Fitting a nanobody to a HEAT repeat protein

The surface this nanobody covers lies mostly on helices of its target, a HEAT repeat protein from Pseudomonadota. It offers aliphatic side chains and a tryptophan, with polar and charged groups among them. Every structure here is predicted, and every verdict on binding is computed from those structures rather than measured.

The target sequence is: MIARGVPDELLYVPIVISMDPPDFQWSQAICISLASHPHVNVRGNAILGFGHLARTCRRIDAAAVVPLIAAALQDESAYVRGHADDAAGDLLHYLDVRVPGHES

The starting nanobody is: EVQLVESGGGVVQPGGSLRLSCAASGFTFSIGVSYWYRQAAGIERELIAYITEYGATGYVDSVKGRFTISRDNSENTMYLQMNSLRAEDTGLYYCARFDWYFSLRSGRIEYNYHWGQGTLVTVSS

Structure prediction before any mutation:
């Protein structure tokens, strides 16, 4: 299904680059840049991407990224909140990093 | 053509302050997200701070409260104000932008990395 007003490739960019990152710094930076996107699926996927990076790169710049995930846990969209919950779980599981507002 | 030029590096004593500048051509800092990175000898480049096109900022823990990222859109320049400098802040400081775009003809994401040449900051006791 084509996303409304957003090309299909943009929806998948944060997923592809976080699951098979060409470079940690680049992939994290792209997810940061998309985390506030007005389209719920794009920003939700960017937030999920932080969890993927925790698994695939075993690292995250937590002080820069955790606030983005914490804000996403309070997003108006259930899609974004669900992906934020998954990402927070991954940060806890792989990096032992807690996100405020996430149940363990 | 995208170019980033850092300046303002130098030698300072611990506790001192320094203001780095990043002049850009080929794009404007008011669009997209821009970053500062640093690289100490023998270590990979690390993220320091970012600023979004809406002015929101983020910092890594090691500099939060001491460093401030900002930009001046009229001068197309980004800044890093560094206060309370420590020996561990010594390194090359880079401003950076990262791009991508979809090539509908190839069906691929095309990646672009944009780094300046870096400006050296030395904090000597």
């Amino acid at each position: 299904m084509i996303a409304r007003g957003v090309p299909d490739e943009l929806l998948y960019v944060p997923i592809v680059i976080s699951m098979d990152p060409p470079d940690f710094q680049w992939s994290q930076a792209i997810c940061i840049s998309l985390a506030s996107h007005p389209h719920v699926n794009v920003r939700g996927n960017a937030i999920l991407g932080f969890g993927h990076l925790a698994r695939t790169c075993r690292r995250i710049d937590a002080a820069a990224v955790v606030p983005l995930i914490a804000a996403a846990l309070q997003d108006e969209s259930a899609y974004v909140r669900g992906h934020a919950d998954d990402a927070a779980g991954d940060l806890l599981h792989y990096l032992d990093v807690r996100v405020p507002g996430h149940e363990s | 053509e995208v170019q980033l030029v850092e300046s303002g590096g130098g030698v300072v004593q611990p506790g001192g302050s320094l203001r780095l500048s990043c002049a850009a051509s080929g794009f404007t800092f008011s669009i997209g997200v821009s970053y500062w990175y640093r690289q100490a000898a023998g270590i990979e480049r690390e993220l320091i701070a970012y600023i979004t096109e809406y002015g929101a900022t983020g910092y890594v823990d090691s500099v939060k409260g001491r460093f401030t990222i900002s930009r001046d859109n009229s001068e197309n320049t980004m800044y890093l104000q560094m206060n309370s400098l420590r020996a561990e802040d010594t390194g090359l400081y880079y401003c950076a932008r990262f791009d991508w775009y979809f090539s509908l003809r190839s069906g691929r994401i095309e990646y672009n990395y944009h780094w300046g040449q870096g400006t050296l900051v030395t904090v000597s006791s």

Mutations are always in the binder, and the residues they touch are the target's. At the outset, the binder's CDR3 loop lies over target residues E9, L10, V13, W26 and I30, while CDR1 and CDR2 reach A29, I32, S33 and A64. This design is our first running best, and each variant is made from the running best of the moment.

Binder I109 rests against target V13, while I31 and S106 have no lasting contact. Does I31N/S106T/I109L bring about stronger predicted binding than that of the running best? No, it weakens sharply. The variant cannot be placed reliably on the target, so we cannot tell which mutation is responsible.

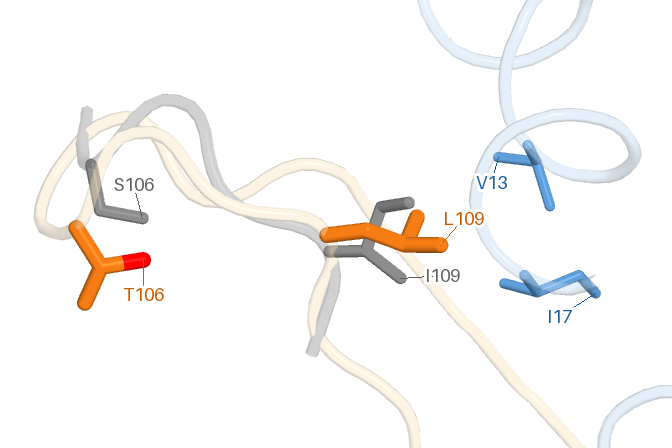
I109L and S106T are shown with target V13 and I17, with old side chains in gray, new ones in orange and target residues in blue. The close-ups each come from a single predicted structure, whose polar contacts are dashed; a bond that most other predictions lack is treated as absent in the text.

Y54, in CDR2, has no steady partner. Does Y54F improve complementarity at the interface? Yes, predicted binding improves, and this becomes the running best. F54 grazes target S36, and binder Y35 gains contact with I32. Without its hydroxyl, the ring may sit more easily by the target, having no polar group to strip of water.

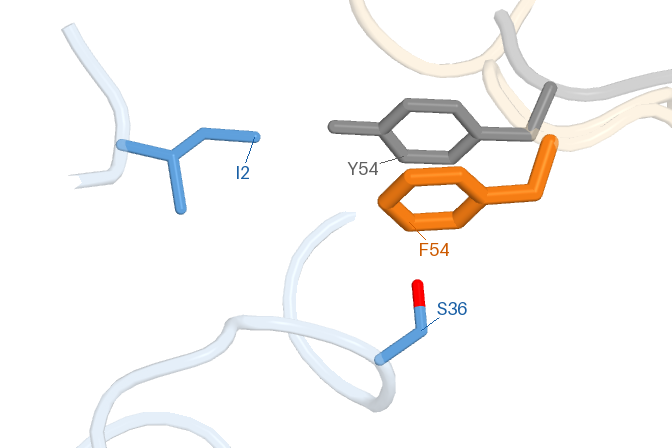
Y54F is shown with target I2 and S36.

Now F54 grazes S36, I109 touches V13 and V16, and S106 is free. Might you tell me whether F54Y/S106T/I109L makes a weaker binder? Yes, a weaker one is predicted. Y54 leaves S36, L109 keeps only V13, and binder R45 loses its backbone hydrogen bond to target Q25. Any of these losses could contribute.

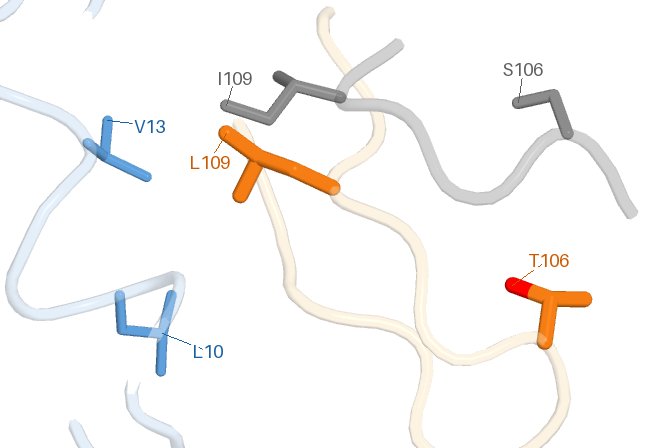
I109L and S106T are overlaid on the new pose, with target L10 and V13.

G32 in CDR1 and L104 in CDR3 make no steady contact, while Y111 lies against target P22 and W26. Does G32D/L104F/Y111S outperform the running best at binding? Yes, it is predicted to, and all three mutations are carried forward. D32 brushes S33, F104 meets E9, and S111 hydrogen-bonds to W26. The binder shifts: its I31 reaches L10 and L34, its V33 reaches I32, and its Y35 gives up its hold on A29 and I32. Trading a bulky ring for serine may permit this reseating, though the mutations arrive together.

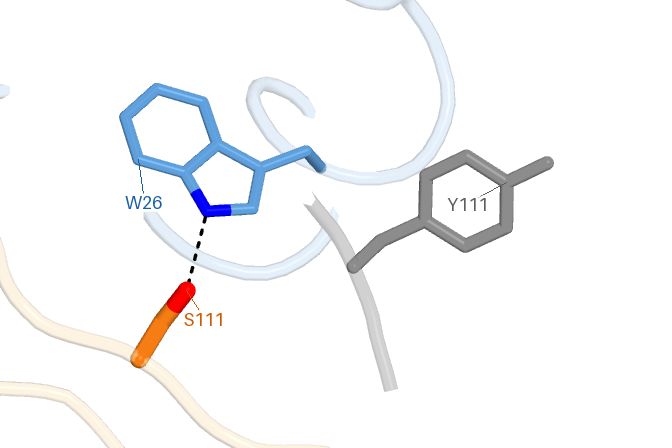
Y111S is overlaid on the new pose, with target W26.

Take that serine, hydrogen-bonded to W26. Where does S111V land relative to the running best? Far below it in predicted binding, with no dependable placement. Valine is branched and lacks a hydroxyl, so the lost bond, the extra bulk or both probably matter.

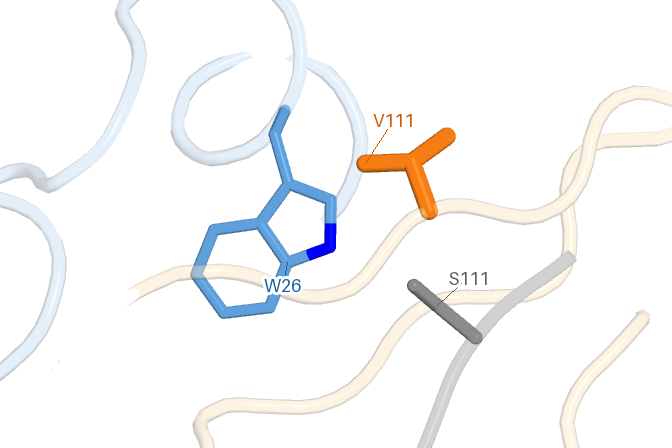
S111V is laid onto the earlier pose, with target W26.

In the running best, F54 now covers the target loop of S36, H37 and P38, I109 touches V13, W26 and I30, and S111 bonds to W26. Consider F54Y/I109L/S111V. Does it raise, lower or preserve predicted binding? It lowers it greatly, leaving the pose uncertain. S111V does as much alone, so we learn little about its companions.

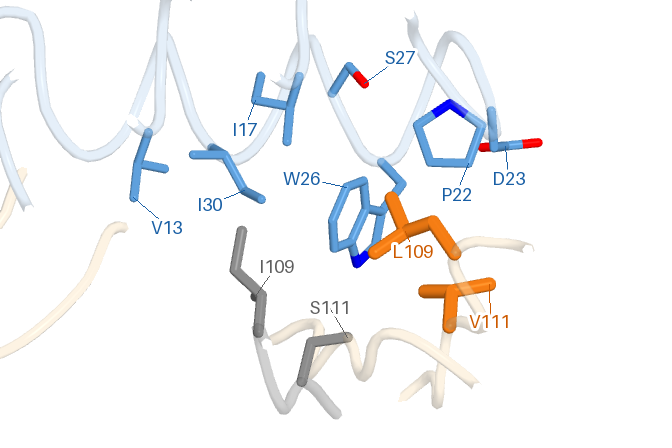
I109L and S111V are laid onto the earlier pose, with target residues including V13, W26 and I30.

D32 only brushes S33, whereas F98 lies on W26, A29 and I30, and I109 on V13, W26 and I30. Does D32Y/F98M/I109L bring about stronger predicted binding? No, it weakens severely, and no clear pose emerges. Reshaping two side chains around W26 and I30 may spoil a close hydrophobic fit, although the new tyrosine could also interfere.

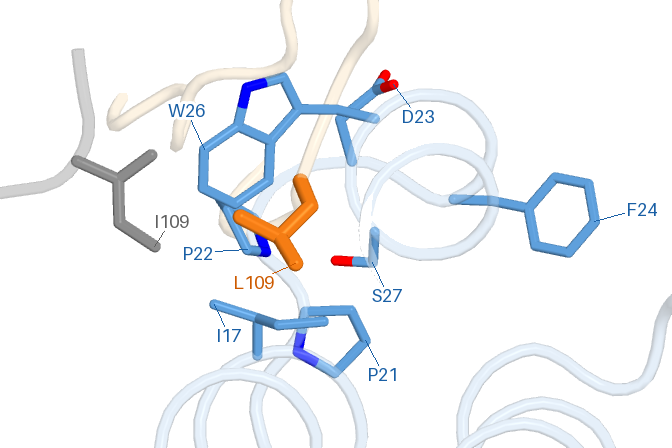
I109L is laid onto the earlier pose, with target residues including I17, P22 and W26.

In CDR2, T52 touches I32 and hydrogen-bonds to S36, and A56 skims S36 and L68. In CDR3, F104 meets E9. Does T52L/A56I/F104L improve complementarity? No, predicted binding is much worse, with no trustworthy placement. Leucine cannot supply threonine's hydrogen bond, and two enlarged side chains might crowd S36.

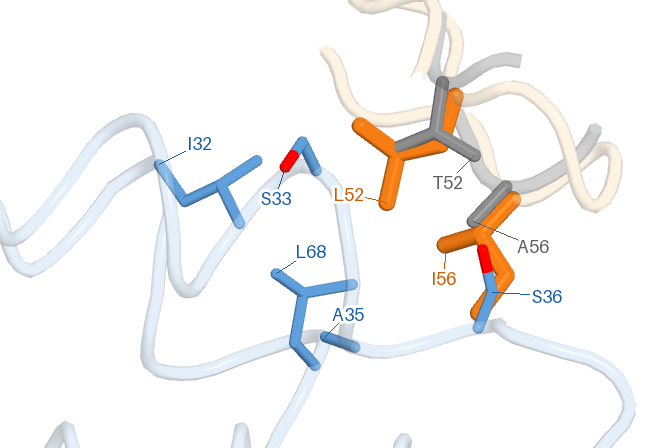
T52L and A56I are laid onto the earlier pose, with target residues including I32, S36 and L68.

F102 rests on target E9, while S106 and Y113, also in CDR3, have no steady partner in this pose. Could you tell me whether F102I/S106E/Y113M makes a weaker binder? It is predicted to be stronger, in fact, and becomes the running best. I102 keeps E9 and adds V13, while E106 and M113 make no lasting contact. A branched aliphatic chain plausibly suits the target's valine, but its share of the gain is not isolated.

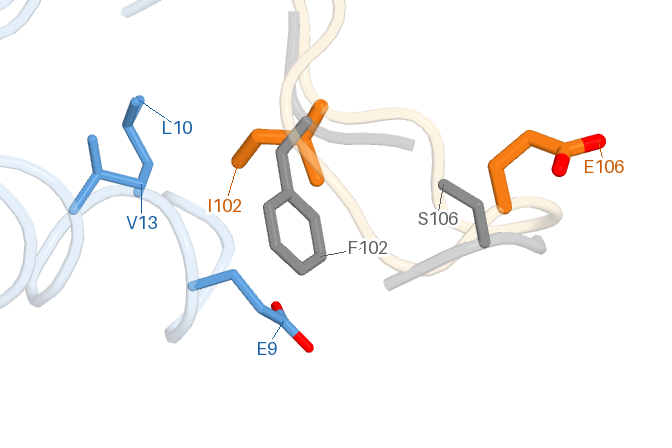
F102I and S106E are shown with target E9, L10 and V13.

S111 still bonds to W26 in this new background. Where does S111V land now? Far below the running best in predicted binding. V111 leans on W26 without the hydrogen bond, and the binder shifts, pulling its I31 off L34 and its V33 off I32 and S33. The serine therefore seems to help position even CDR1.

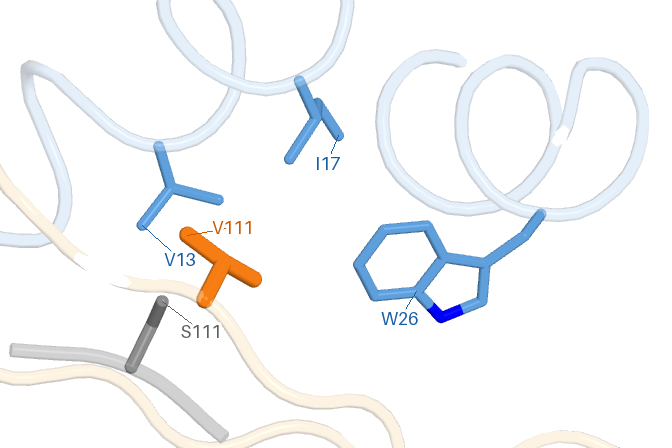
S111V is overlaid on the new pose, with target V13, I17 and W26.

Binder V33 sits against target I32 and S33, G107 has no steady contact, and S111 holds W26. Consider V33N/G107Y/S111V. Does it raise, lower or preserve predicted binding? It lowers it steeply, and the placement is unresolved. S111V could suffice, though a polar asparagine beside I32 may add to the cost.

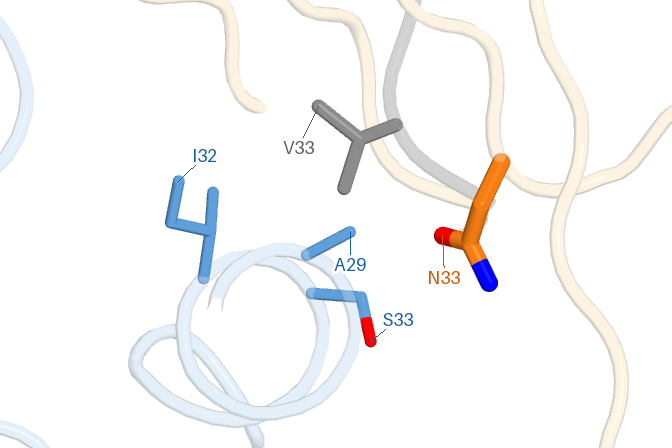
V33N is shown with target A29, I32 and S33.

V33 contacts I32 and S33, Y35 just reaches A29, and I109 spans V13, W26 and I30. Does V33Y/Y35F/I109P bring about stronger predicted binding? No, it is far weaker, without a reliable pose. Proline may bend CDR3 away from its hydrophobic patch, and tyrosine may be too large for valine's place.

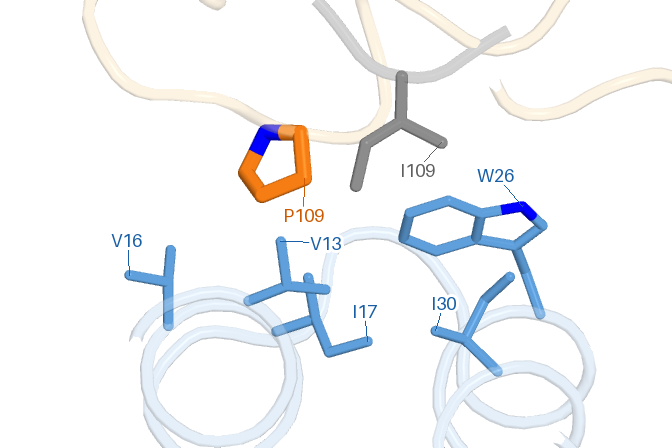
I109P is shown with target V13, V16, I17, W26 and I30.

I31 touches S33 and L34, and Y59 grazes A63. Y50 lies across I32, A64 and L68 and hydrogen-bonds to the backbone of A64. Does I31R/Y50I/Y59E improve complementarity? No, predicted binding worsens greatly. In a shifted pose, I50 keeps only its packing against A64, R31 skims R4, and E59 skims A63 and P67. Binder W100 also loses V13, and I102 loses E9. Glancing contacts from charged residues seem a poor exchange for snug packing and a hydrogen bond.

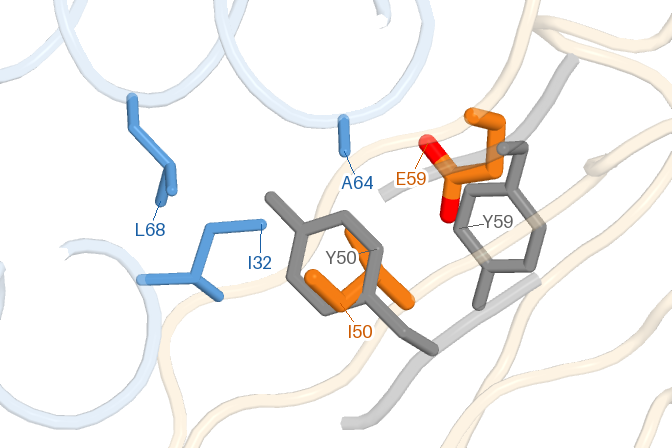
Y50I and Y59E are shown with target I32, A64 and L68.

I102 touches E9 and V13, F104 touches E9, and S111 bonds to W26. Would you say that I102F/F104L/S111Y, which restores three starting residues, makes a weaker binder? Yes, a much weaker one is predicted. F102 and L104 both meet E9, but position 102 loses V13, Y111 presses on W26 without the hydrogen bond, and binder Y50 loses L68. Larger rings at 102 and 111 apparently offer no better fit.

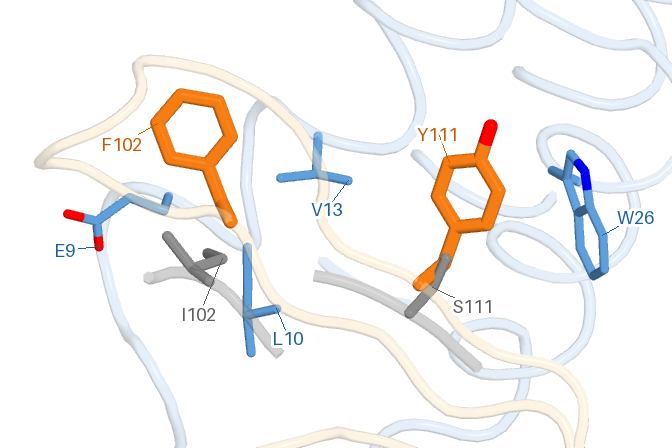
I102F and S111Y are shown with target E9, L10, V13 and W26.

F98 covers W26, A29 and I30, I102 meets E9 and V13, and S111 holds W26. Where does F98P/I102T/S111N land relative to the running best? Far below it in predicted binding, with no settled pose. Two hydrophobic side chains are cut back, a likely cost, so we cannot say whether asparagine alone could replace the serine.

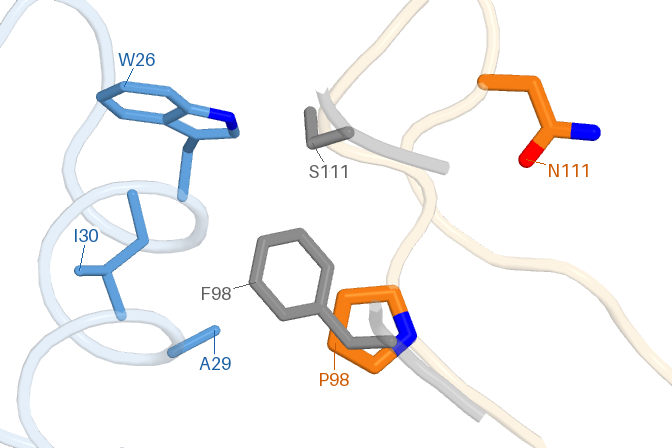
F98P and S111N are laid onto the earlier pose, with target W26, A29 and I30.

T52 engages I32 and S36, and F54 covers the loop from S36 to P38. W100 spreads over L10, V13, I30 and L34 and hydrogen-bonds to S33. Consider T52L/F54N/W100L. Does it raise, lower or preserve predicted binding? It lowers it drastically, and the binder finds no convincing position. Removing two aromatic side chains and the hydrogen-bond partners of both target serines probably takes away too much.

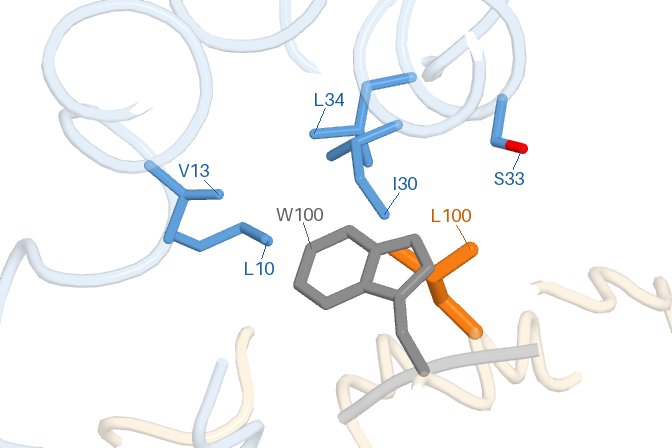
W100L is shown with target L10, V13, I30, S33 and L34.

Again we start with F54 on the target loop, W100 among the aliphatic residues and S111 on W26. Does F54D/W100V/S111N bring about stronger predicted binding? No, it weakens greatly, and the pose is in doubt. Valine is presumably too short to span tryptophan's patch, though the other mutations may also cost something.

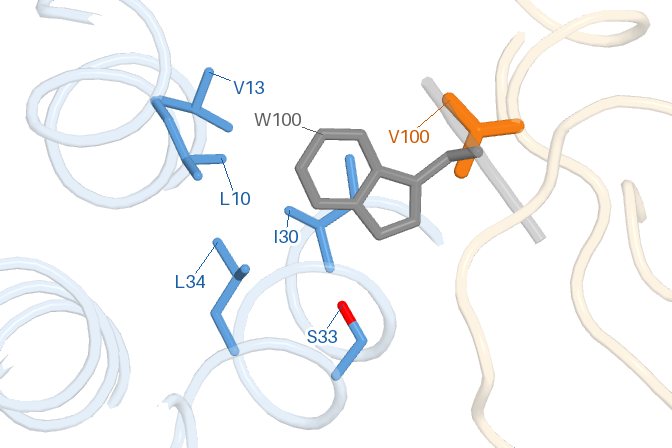
W100V is laid onto the earlier pose, with target L10, V13, I30, S33 and L34.

Y50 lies on I32, A64 and L68 and bonds to the target backbone. Does Y50E improve complementarity? No, predicted binding is far worse, with no credible placement. Here a single mutation is responsible. Glutamate likely fails because it removes the ring and brings a charge onto a nonpolar surface.

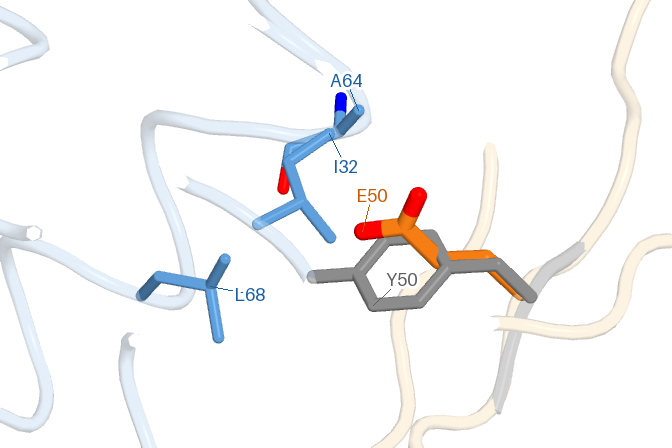
Y50E is laid onto the earlier pose, with target I32, A64 and L68.

F54 rests on S36, H37 and P38, Y59 brushes A63, and I102 contacts E9 and V13. Might you tell me whether F54T/Y59V/I102V makes a weaker binder? Yes, a far weaker one is predicted, and its position is unclear. All three side chains shrink and may no longer reach their partners, but we have no contacts to confirm this.

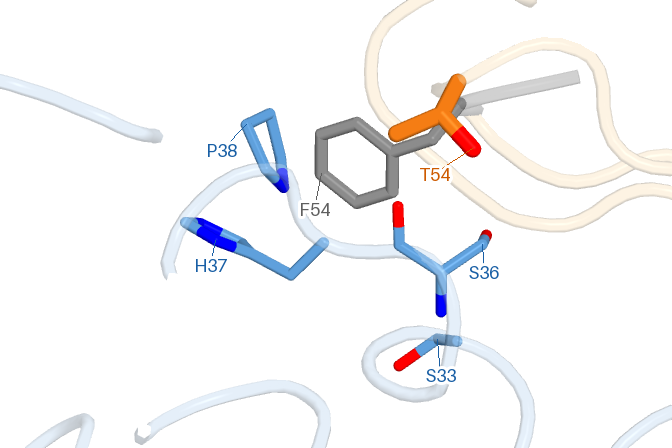
F54T is laid onto the earlier pose, with target S33, S36, H37 and P38.

The best design overall is therefore G32D/Y54F/F102I/L104F/S106E/Y111S/Y113M. It is predicted to bind far better than the start, and its interface is modelled with confidence.

Its sequence is: EVQLVESGGGVVQPGGSLRLSCAASGFTFSIDVSYWYRQAAGIERELIAYITEFGATGYVDSVKGRFTISRDNSENTMYLQMNSLRAEDTGLYYCARFDWYISFREGRIESNMHWGQGTLVTVSS

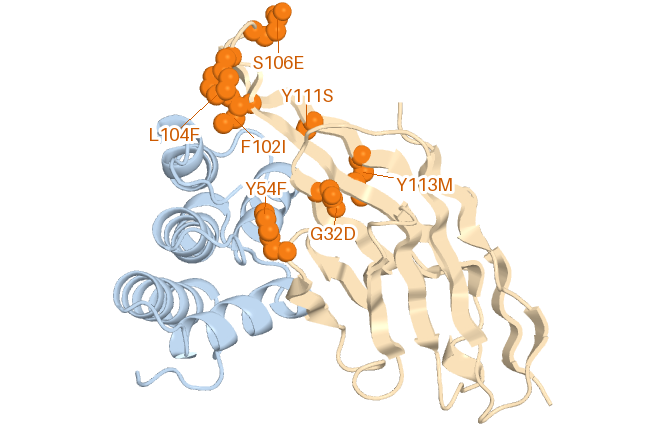
The final complex is shown with the target in pale blue, the binder in pale orange and side chains that differ from the start as orange spheres.

So what does this target want? In CDR3, the predictions favor hydrophobic cover for target L10, V13, W26, A29, I30 and L34, supplied by aromatic F98 and W100 and branched I102 and I109, with W100 also bonding to S33 and F104 lying against E9. At binder position 111 they favor a small hydrogen-bonding side chain, serine, facing W26.

In CDR2, they favor tyrosine at 50 for both packing and a bond to the A64 backbone, threonine at 52 for S36, and phenylalanine over tyrosine at 54, by the target loop. In CDR1, aliphatic I31 and V33 cover target I32 through L34. Single mutations support the choices at 50, 54 and 111, while the rest depend on modelled contacts and grouped mutations.

The predictions argue most directly against valine at 111 and glutamate at 50. More tentatively, they discourage shrinking the aromatics at 54, 98 and 100, putting proline at CDR3 contact positions, and bringing polar or charged side chains onto the target's hydrophobic patches.